# A helical minibinder against a VapC family toxin

The binder covers a patch of helices and loops on a VapC family toxin from a type II toxin-antitoxin system of Spirosomataceae. This surface mixes leucine, valine and tryptophan with small polar residues and glutamates. Every structure and binding outcome here is computed, not measured.

Target sequence: MGKAYLIDTSAYSKYLSGLLLPDKLDLMAETVEMNPIISVITRIELLSWVAVVKEVEASVREFITVSSVLSLDEPVILQTIRLRRQYRSVKLPDAIIAATALVYDFTLLPTNDSDFQKIDGLNYQSLSK

Starting binder, 90 residues: SEYDKMTLKELAEKKIKTKENVNIILLFAVENYTKEEIREVFKKAVKENVNKEDAIFFSILIGYLLLALRDDKELSEKVEAILEIFQERI

Folding the sequences together gives this model.
Amino acid sequence: MGKAYLIDTSAYSKYLSGLLLPDKLDLMAETVEMNPIISVITRIELLSWVAVVKEVEASVREFITVSSVLSLDEPVILQTIRLRRQYRSVKLPDAIIAATALVYDFTLLPTNDSDFQKIDGLNYQSLSK
Amino acid sequence: SEYDKMTLKELAEKKIKTKENVNIILLFAVENYTKEEIREVFKKAVKENVNKEDAIFFSILIGYLLLALRDDKELSEKVEAILEIFQERI
Repeated sequence: MGKAYLIDTSAYSKYLSGLLLPDKLDLMAETVEMNPIISVITRIELLSWVAVVKEVEASVREFITVSSVLSLDEPVILQTIRLRRQYRSVKLPDAIIAATALVYDFTLLPTNDSDFQKIDGLNYQSLSK
Repeated sequence: SEYDKMTLKELAEKKIKTKENVNIILLFAVENYTKEEIREVFKKAVKENVNKEDAIFFSILIGYLLLALRDDKELSEKVEAILEIFQERI
């Protein structure tokens, strides 16, 4: 009903690691308890990573199951190409995540502001600070 | 911070006994000490102070710290070394 958020991989990981300040923790808790929205990049990153820490696999799979996972469709691909041409330092996974947020007009929840703050038109709510 | 004035041994012995703030403390440790220093000190501290149930809980928290740091190879390798120590207690 309110603002729609796209949860970045770093946002999810920092939420569960206990590193968020109280007001950011409350925001993430509300966002995760609603129908959370993630990029297919975040699904890939989370499922690739669980091999390192088996104790978290059930939790990660449940989060993905309850999330809306947005695919890398043609609009997102084209936006990713535009971002990579304009912002040459943005790594491909971050460009796809930013492009997804732009295409769907979502507010990105990142913890690495420097990767995203230079992207014109991108709405984001920093979870750092 | 208060951590700037503590030795690594003090951090490991005094601060990893509680579930609160463990990842903040680990982040400070990996930013300021070598992998070898961390392994030597934390192996002893975990063996002496962390039981099996707590080792599972800490492994979950440290696992998410490792995920949060995945793009920084040096820091993530140090966190992984600590995670392995906790996992060995399971």

## Helix 4 and nearby helices

The first candidate carries I60A. In helix 4, binder Ile60 rests against target Glu55 and Val56. In the event of this edit, predicted affinity drops sharply. No reliable bound arrangement emerges, probably because alanine is too short to cover that surface. The starting design stays.

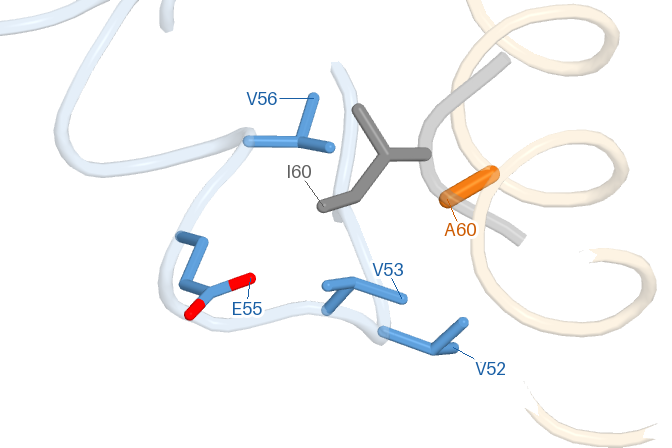
I60A, with the old side chain gray, the new one orange, and target Val52, Val53, Glu55 and Val56 blue. In every panel, a dashed line is a polar contact in that particular model; the description keeps to bonds found in a majority of the models.

Consider L67Y with I90R. Binder Leu67 lies against target Ser13 and Trp49, while binder Ile90 grazes target Glu55. Relative to the start, predicted affinity is greatly lowered. The binder's placement becomes uncertain. Tyrosine may crowd the tryptophan, but neither edit is tested alone, and both are dropped.

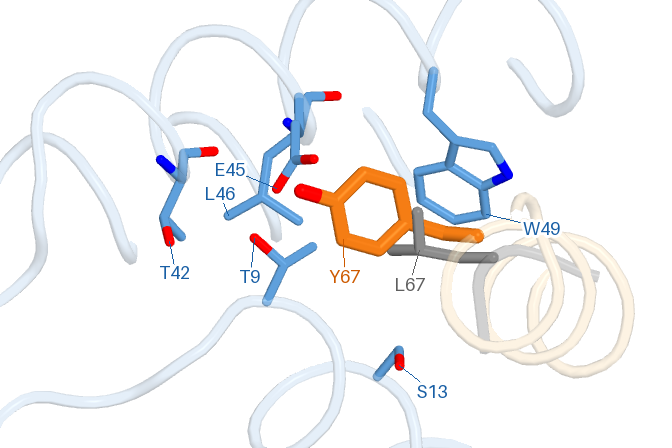
L67Y laid onto the earlier pose, near target Ser13, Leu46 and Trp49.

L67K revisits that leucine, alongside E80K at a binder glutamate that skims target Val52. For this pair, modelled binding is much lower, and neither is kept. No clear pose results. Both Leu67 replacements add a polar group where a purely hydrophobic one may fit best, although their companion edits cloud that inference.

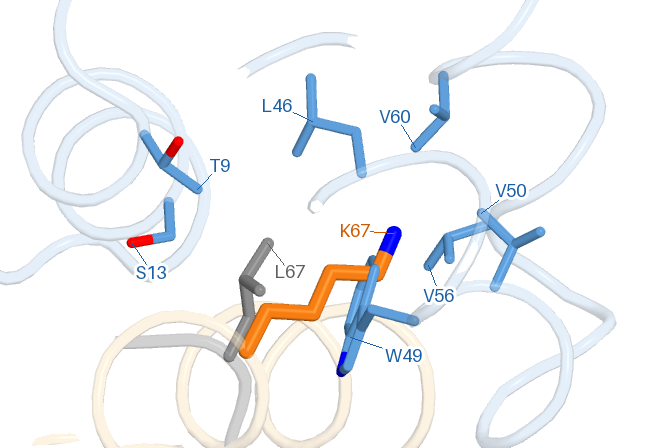
L67K laid onto the earlier pose, near target Ser13, Trp49 and Val56.

L83Q changes a helix 5 leucine that sits against target Val53. With this edit, predicted affinity falls, so leucine stays. The complex is poorly defined; a polar amide is plausibly a poor partner for valine's methyl groups.

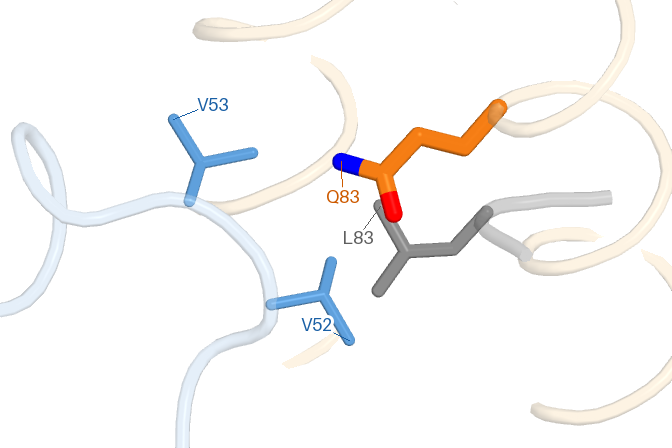
L83Q beside target Val52 and Val53.

V41I enlarges a helix 3 valine that has no lasting target contact. Given this edit, the binder is expected to bind worse, so valine stays. There is no dependable pose, and the contacts do not explain the loss.

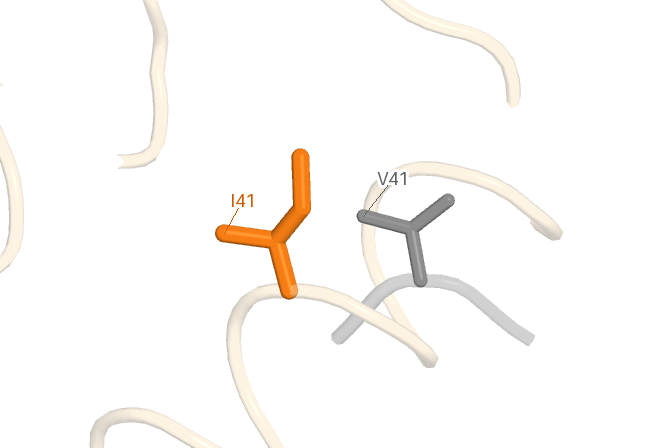
V41I, with no target residue close enough to draw.

## Polar contacts and the binder's tail

N23D alters binder Asn23 in helix 2, which hydrogen-bonds to the backbone of target Ser17 and leans on target Leu19. In the event of this swap, computed affinity decreases steeply, and the edit is dropped. The binder finds no settled position. Aspartate is similar in size but charged and unable to donate a hydrogen bond, which suggests that a donor matters here.

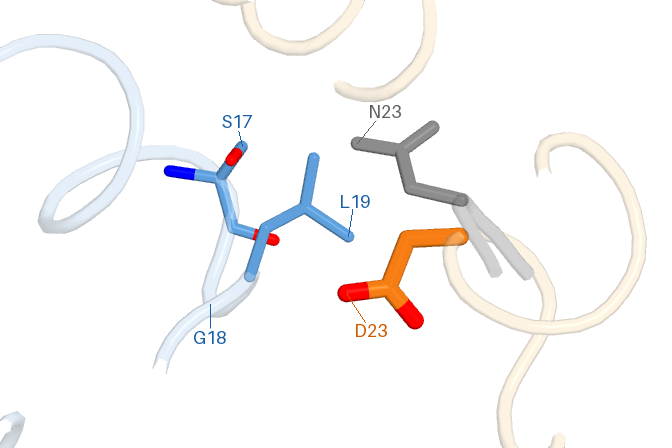
N23D beside target Ser17, Gly18 and Leu19.

Consider N23K at the same asparagine, together with G63W. Binder Gly63 only brushes target Trp49 and Val53. Predicted affinity is lowered, and neither edit is kept. The pose is unreliable. Lysine may be too long for the backbone bond, or tryptophan too bulky where helix 4 approaches the target; the effects cannot be separated.

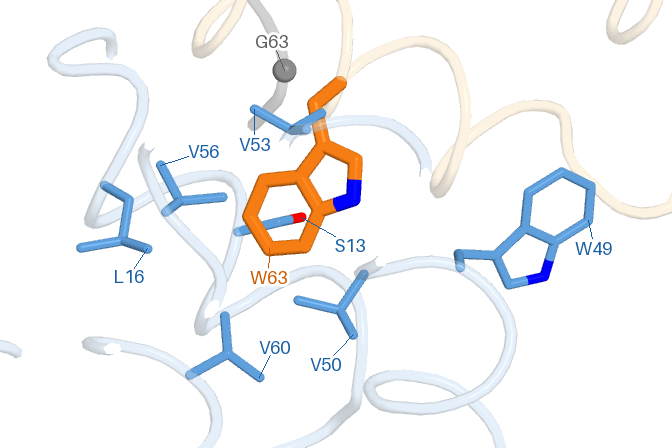
G63W near target Trp49, Val53 and Val56.

R70N replaces a binder loop arginine that lies on target Thr9 and forms a salt bridge with target Glu45. For this candidate, modelled binding is far lower, so arginine stays. No trustworthy complex appears, perhaps because asparagine lacks arginine's reach and charge.

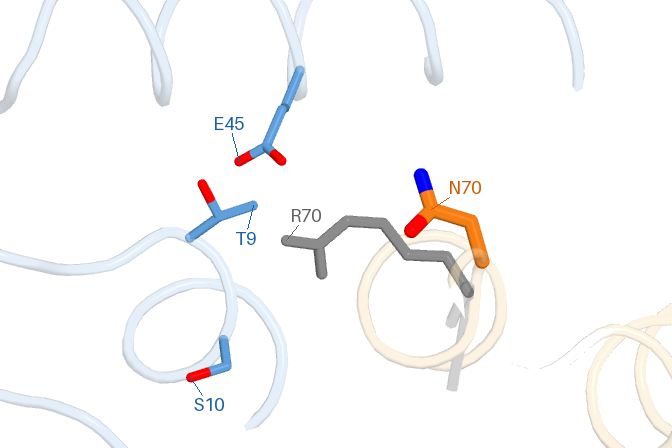
R70N laid onto the earlier pose, near target Thr9, Ser10 and Glu45.

I90G removes the binder's terminal side chain, which just reaches target Glu55. With this edit, predicted affinity falls sharply, leaving the start as the best design so far. The placement is again doubtful, and so faint a contact does not explain so large a loss.

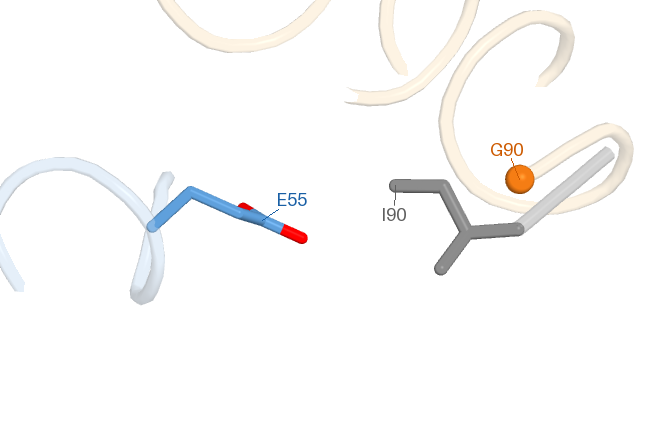
I90G laid onto the earlier pose, beside target Glu55.

## Around target Leu19 and Glu55

The next candidate combines I24Q and A45L. Binder Ile24 in helix 2 grazes target Leu19, and binder Ala45 in helix 3 makes no consistent target contact. Given both edits, the binder is predicted to bind far better, and both carry forward.

Binder Gln24 now settles against Leu19, and binder Asn21 gains a hydrogen bond to the backbone of target Ser17. Binder Leu45 still lacks a steady target contact. Glutamine's longer side chain may reach the target more easily, while leucine may firm up the binder's fold. Neither edit can take the credit alone.

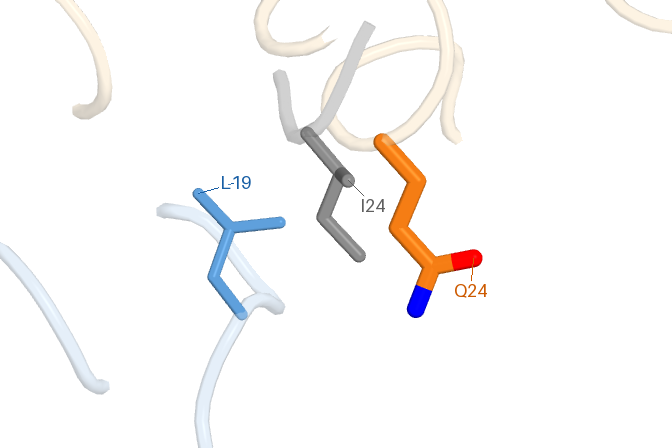
I24Q beside target Leu19.

I56K changes a helix 4 isoleucine with no regular target partner. In the event of this edit, predicted affinity increases over the best design so far, and lysine is kept.

Binder Lys56 only brushes target Glu55, although their opposite charges may attract. Binder Leu27, Tyr64 and Leu66 gain packing against target Leu19, Ser59 and Val52, respectively. Meanwhile Glu55 loses a hydrogen bond from binder Gln87 and packing from binder Ile90. The benefit may therefore come partly from a resettling of the interface.

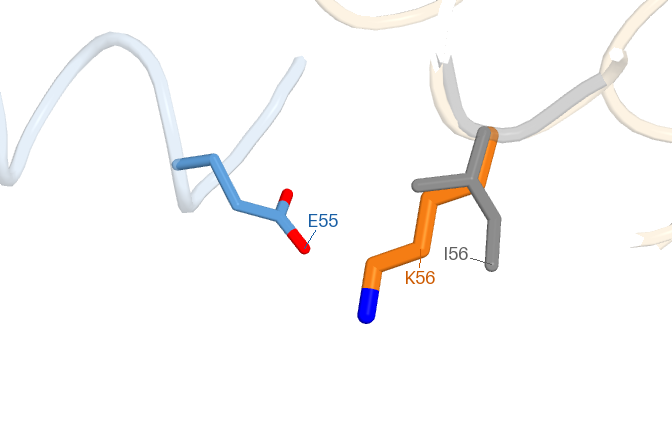
I56K near target Glu55, with the old binder laid onto the new pose.

Consider Y64K in helix 4. Binder Tyr64 covers target Leu16, Ser17, Val56 and Ser59, and hydrogen-bonds to Ser59. Relative to the best design so far, computed affinity is raised, and the edit carries forward.

Binder Lys64 gives up Ser59 but keeps the other partners. Its hydrocarbon stem apparently supplies enough packing, so neither the ring nor its hydrogen bond seems necessary. The contacts alone do not explain the gain.

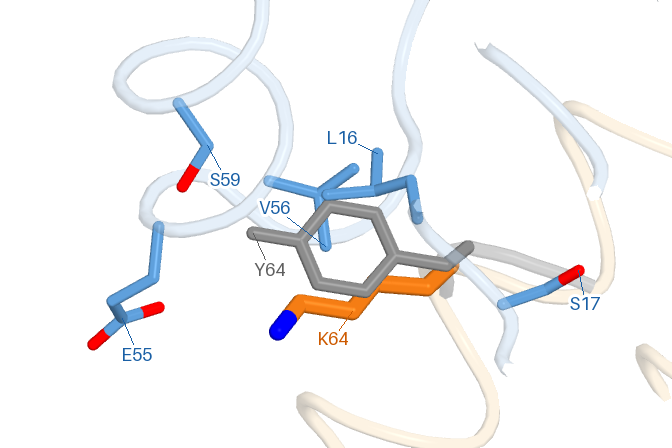
Y64K among target Leu16, Ser17, Glu55, Val56 and Ser59.

Q24V replaces the binder glutamine resting on target Leu19. For this edit, predicted binding is lower, so glutamine stays. Valine merely skims target Gly18 and Leu19. Like the original isoleucine, it branches close to the backbone and probably lacks the reach to pack well here.

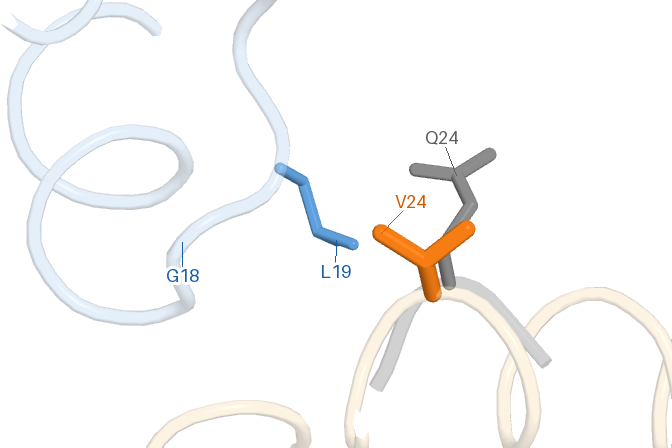
Q24V beside target Gly18 and Leu19.

## Small helix residues and binder loops

S59G and G63R both alter helix 4. Binder Ser59 grazes target Val53, and binder Gly63 lightly meets target Trp49, Val53 and Val56. With this pair, modelled affinity falls steeply, and both are dropped. No convincing pose emerges. Arginine, like tryptophan earlier, may be too large for position 63, and a new glycine may loosen the helix. Either could be responsible.

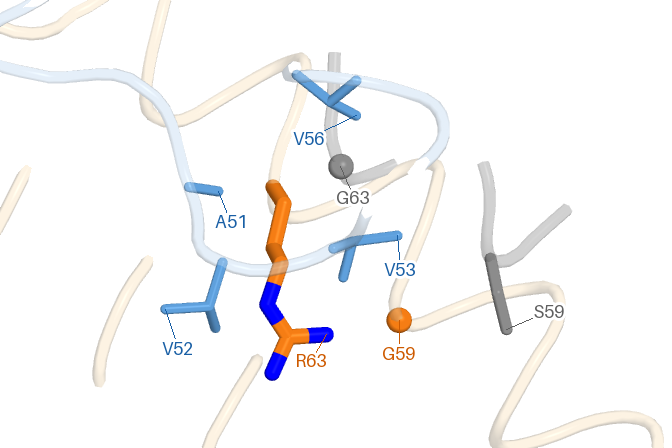
G63R and S59G near target Ala51, Val52, Val53 and Val56.

R70T returns to binder Arg70, which now lies against target Trp49. Given this edit, the binder is expected to bind far worse, so arginine stays. Threonine still meets Trp49, but binder Leu27 and Leu67 lose their packing against target Leu19 and Tyr12, respectively. Together with R70N, this suggests that a long, positive side chain helps seat the wider interface.

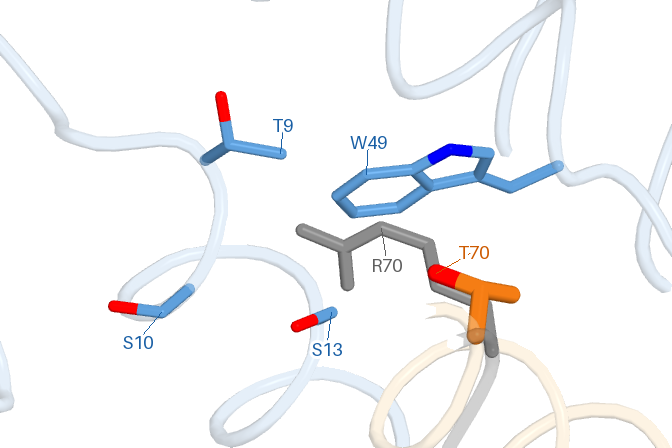
R70T near target Thr9, Ser10, Ser13 and Trp49.

N21Y changes the binder loop asparagine that hydrogen-bonds to the backbone of target Ser17. In the event of this edit, predicted affinity decreases greatly, and asparagine is retained. Tyrosine finds no steady target partner. Binder Asn23 gains packing on target Leu19, but binder Lys56 loses the salt bridge it has by now formed with target Glu55, and binder Leu66 loses packing on target Val52. The small amide probably anchors the loop in a way the bulky ring cannot.

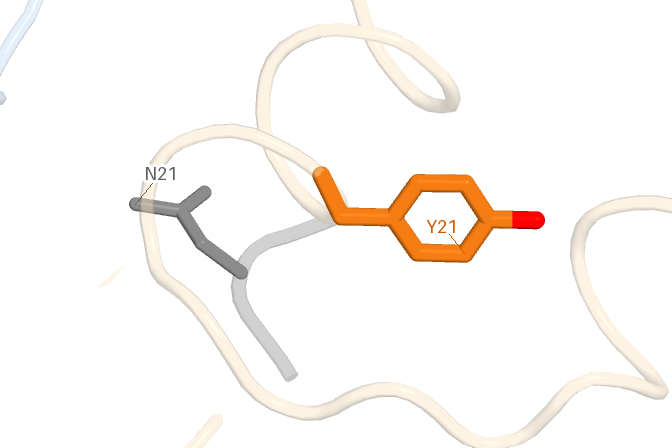
N21Y, with the old binder laid onto the new pose and no target residue close enough to draw.

## The whole interface

The best design overall carries I24Q, A45L, I56K and Y64K. It is predicted to bind far better than the start, with a confidently modelled interface.

Final binder: SEYDKMTLKELAEKKIKTKENVNQILLFAVENYTKEEIREVFKKLVKENVNKEDAKFFSILIGKLLLALRDDKELSEKVEAILEIFQERI

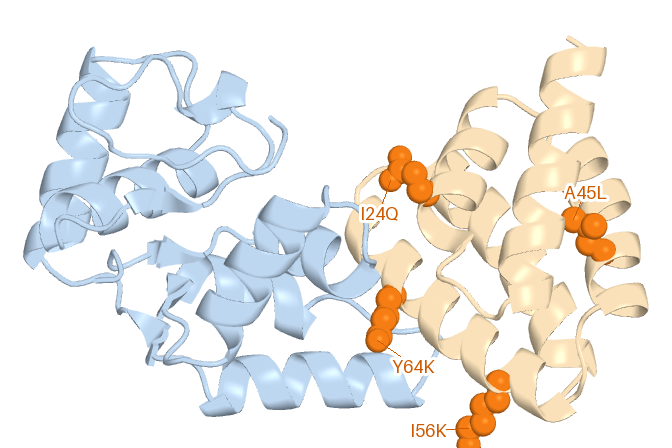
The final complex, with the target pale blue, the binder pale orange and side chains that differ from the start as orange spheres.

The predictions favor a largely aliphatic binder face. Binder Leu67 packs against target Tyr12, Ser13, Leu46 and Trp49, and binder Ile60 against target Glu55. Binder Leu66 and Leu83 cover the target loop at Val52, while binder Leu27 and Leu65 meet target Leu19.

Around this face, they favor asparagines at binder positions 21 and 23 for the backbone of target Ser17. Long, flexible side chains suit other binder sites: Gln24 on target Leu19, Lys56 paired with target Glu55, Lys64 across target Leu16, Ser17 and Val56, and Arg70 on target Trp49.

They disfavor shortening binder Ile60, Arg70 or Ile90, making position 83 polar, replacing either asparagine, or placing valine at 24 or isoleucine at 41. Less certainly, since the evidence comes from paired edits, they also favor keeping binder position 63 tiny and position 67 free of polar or charged groups.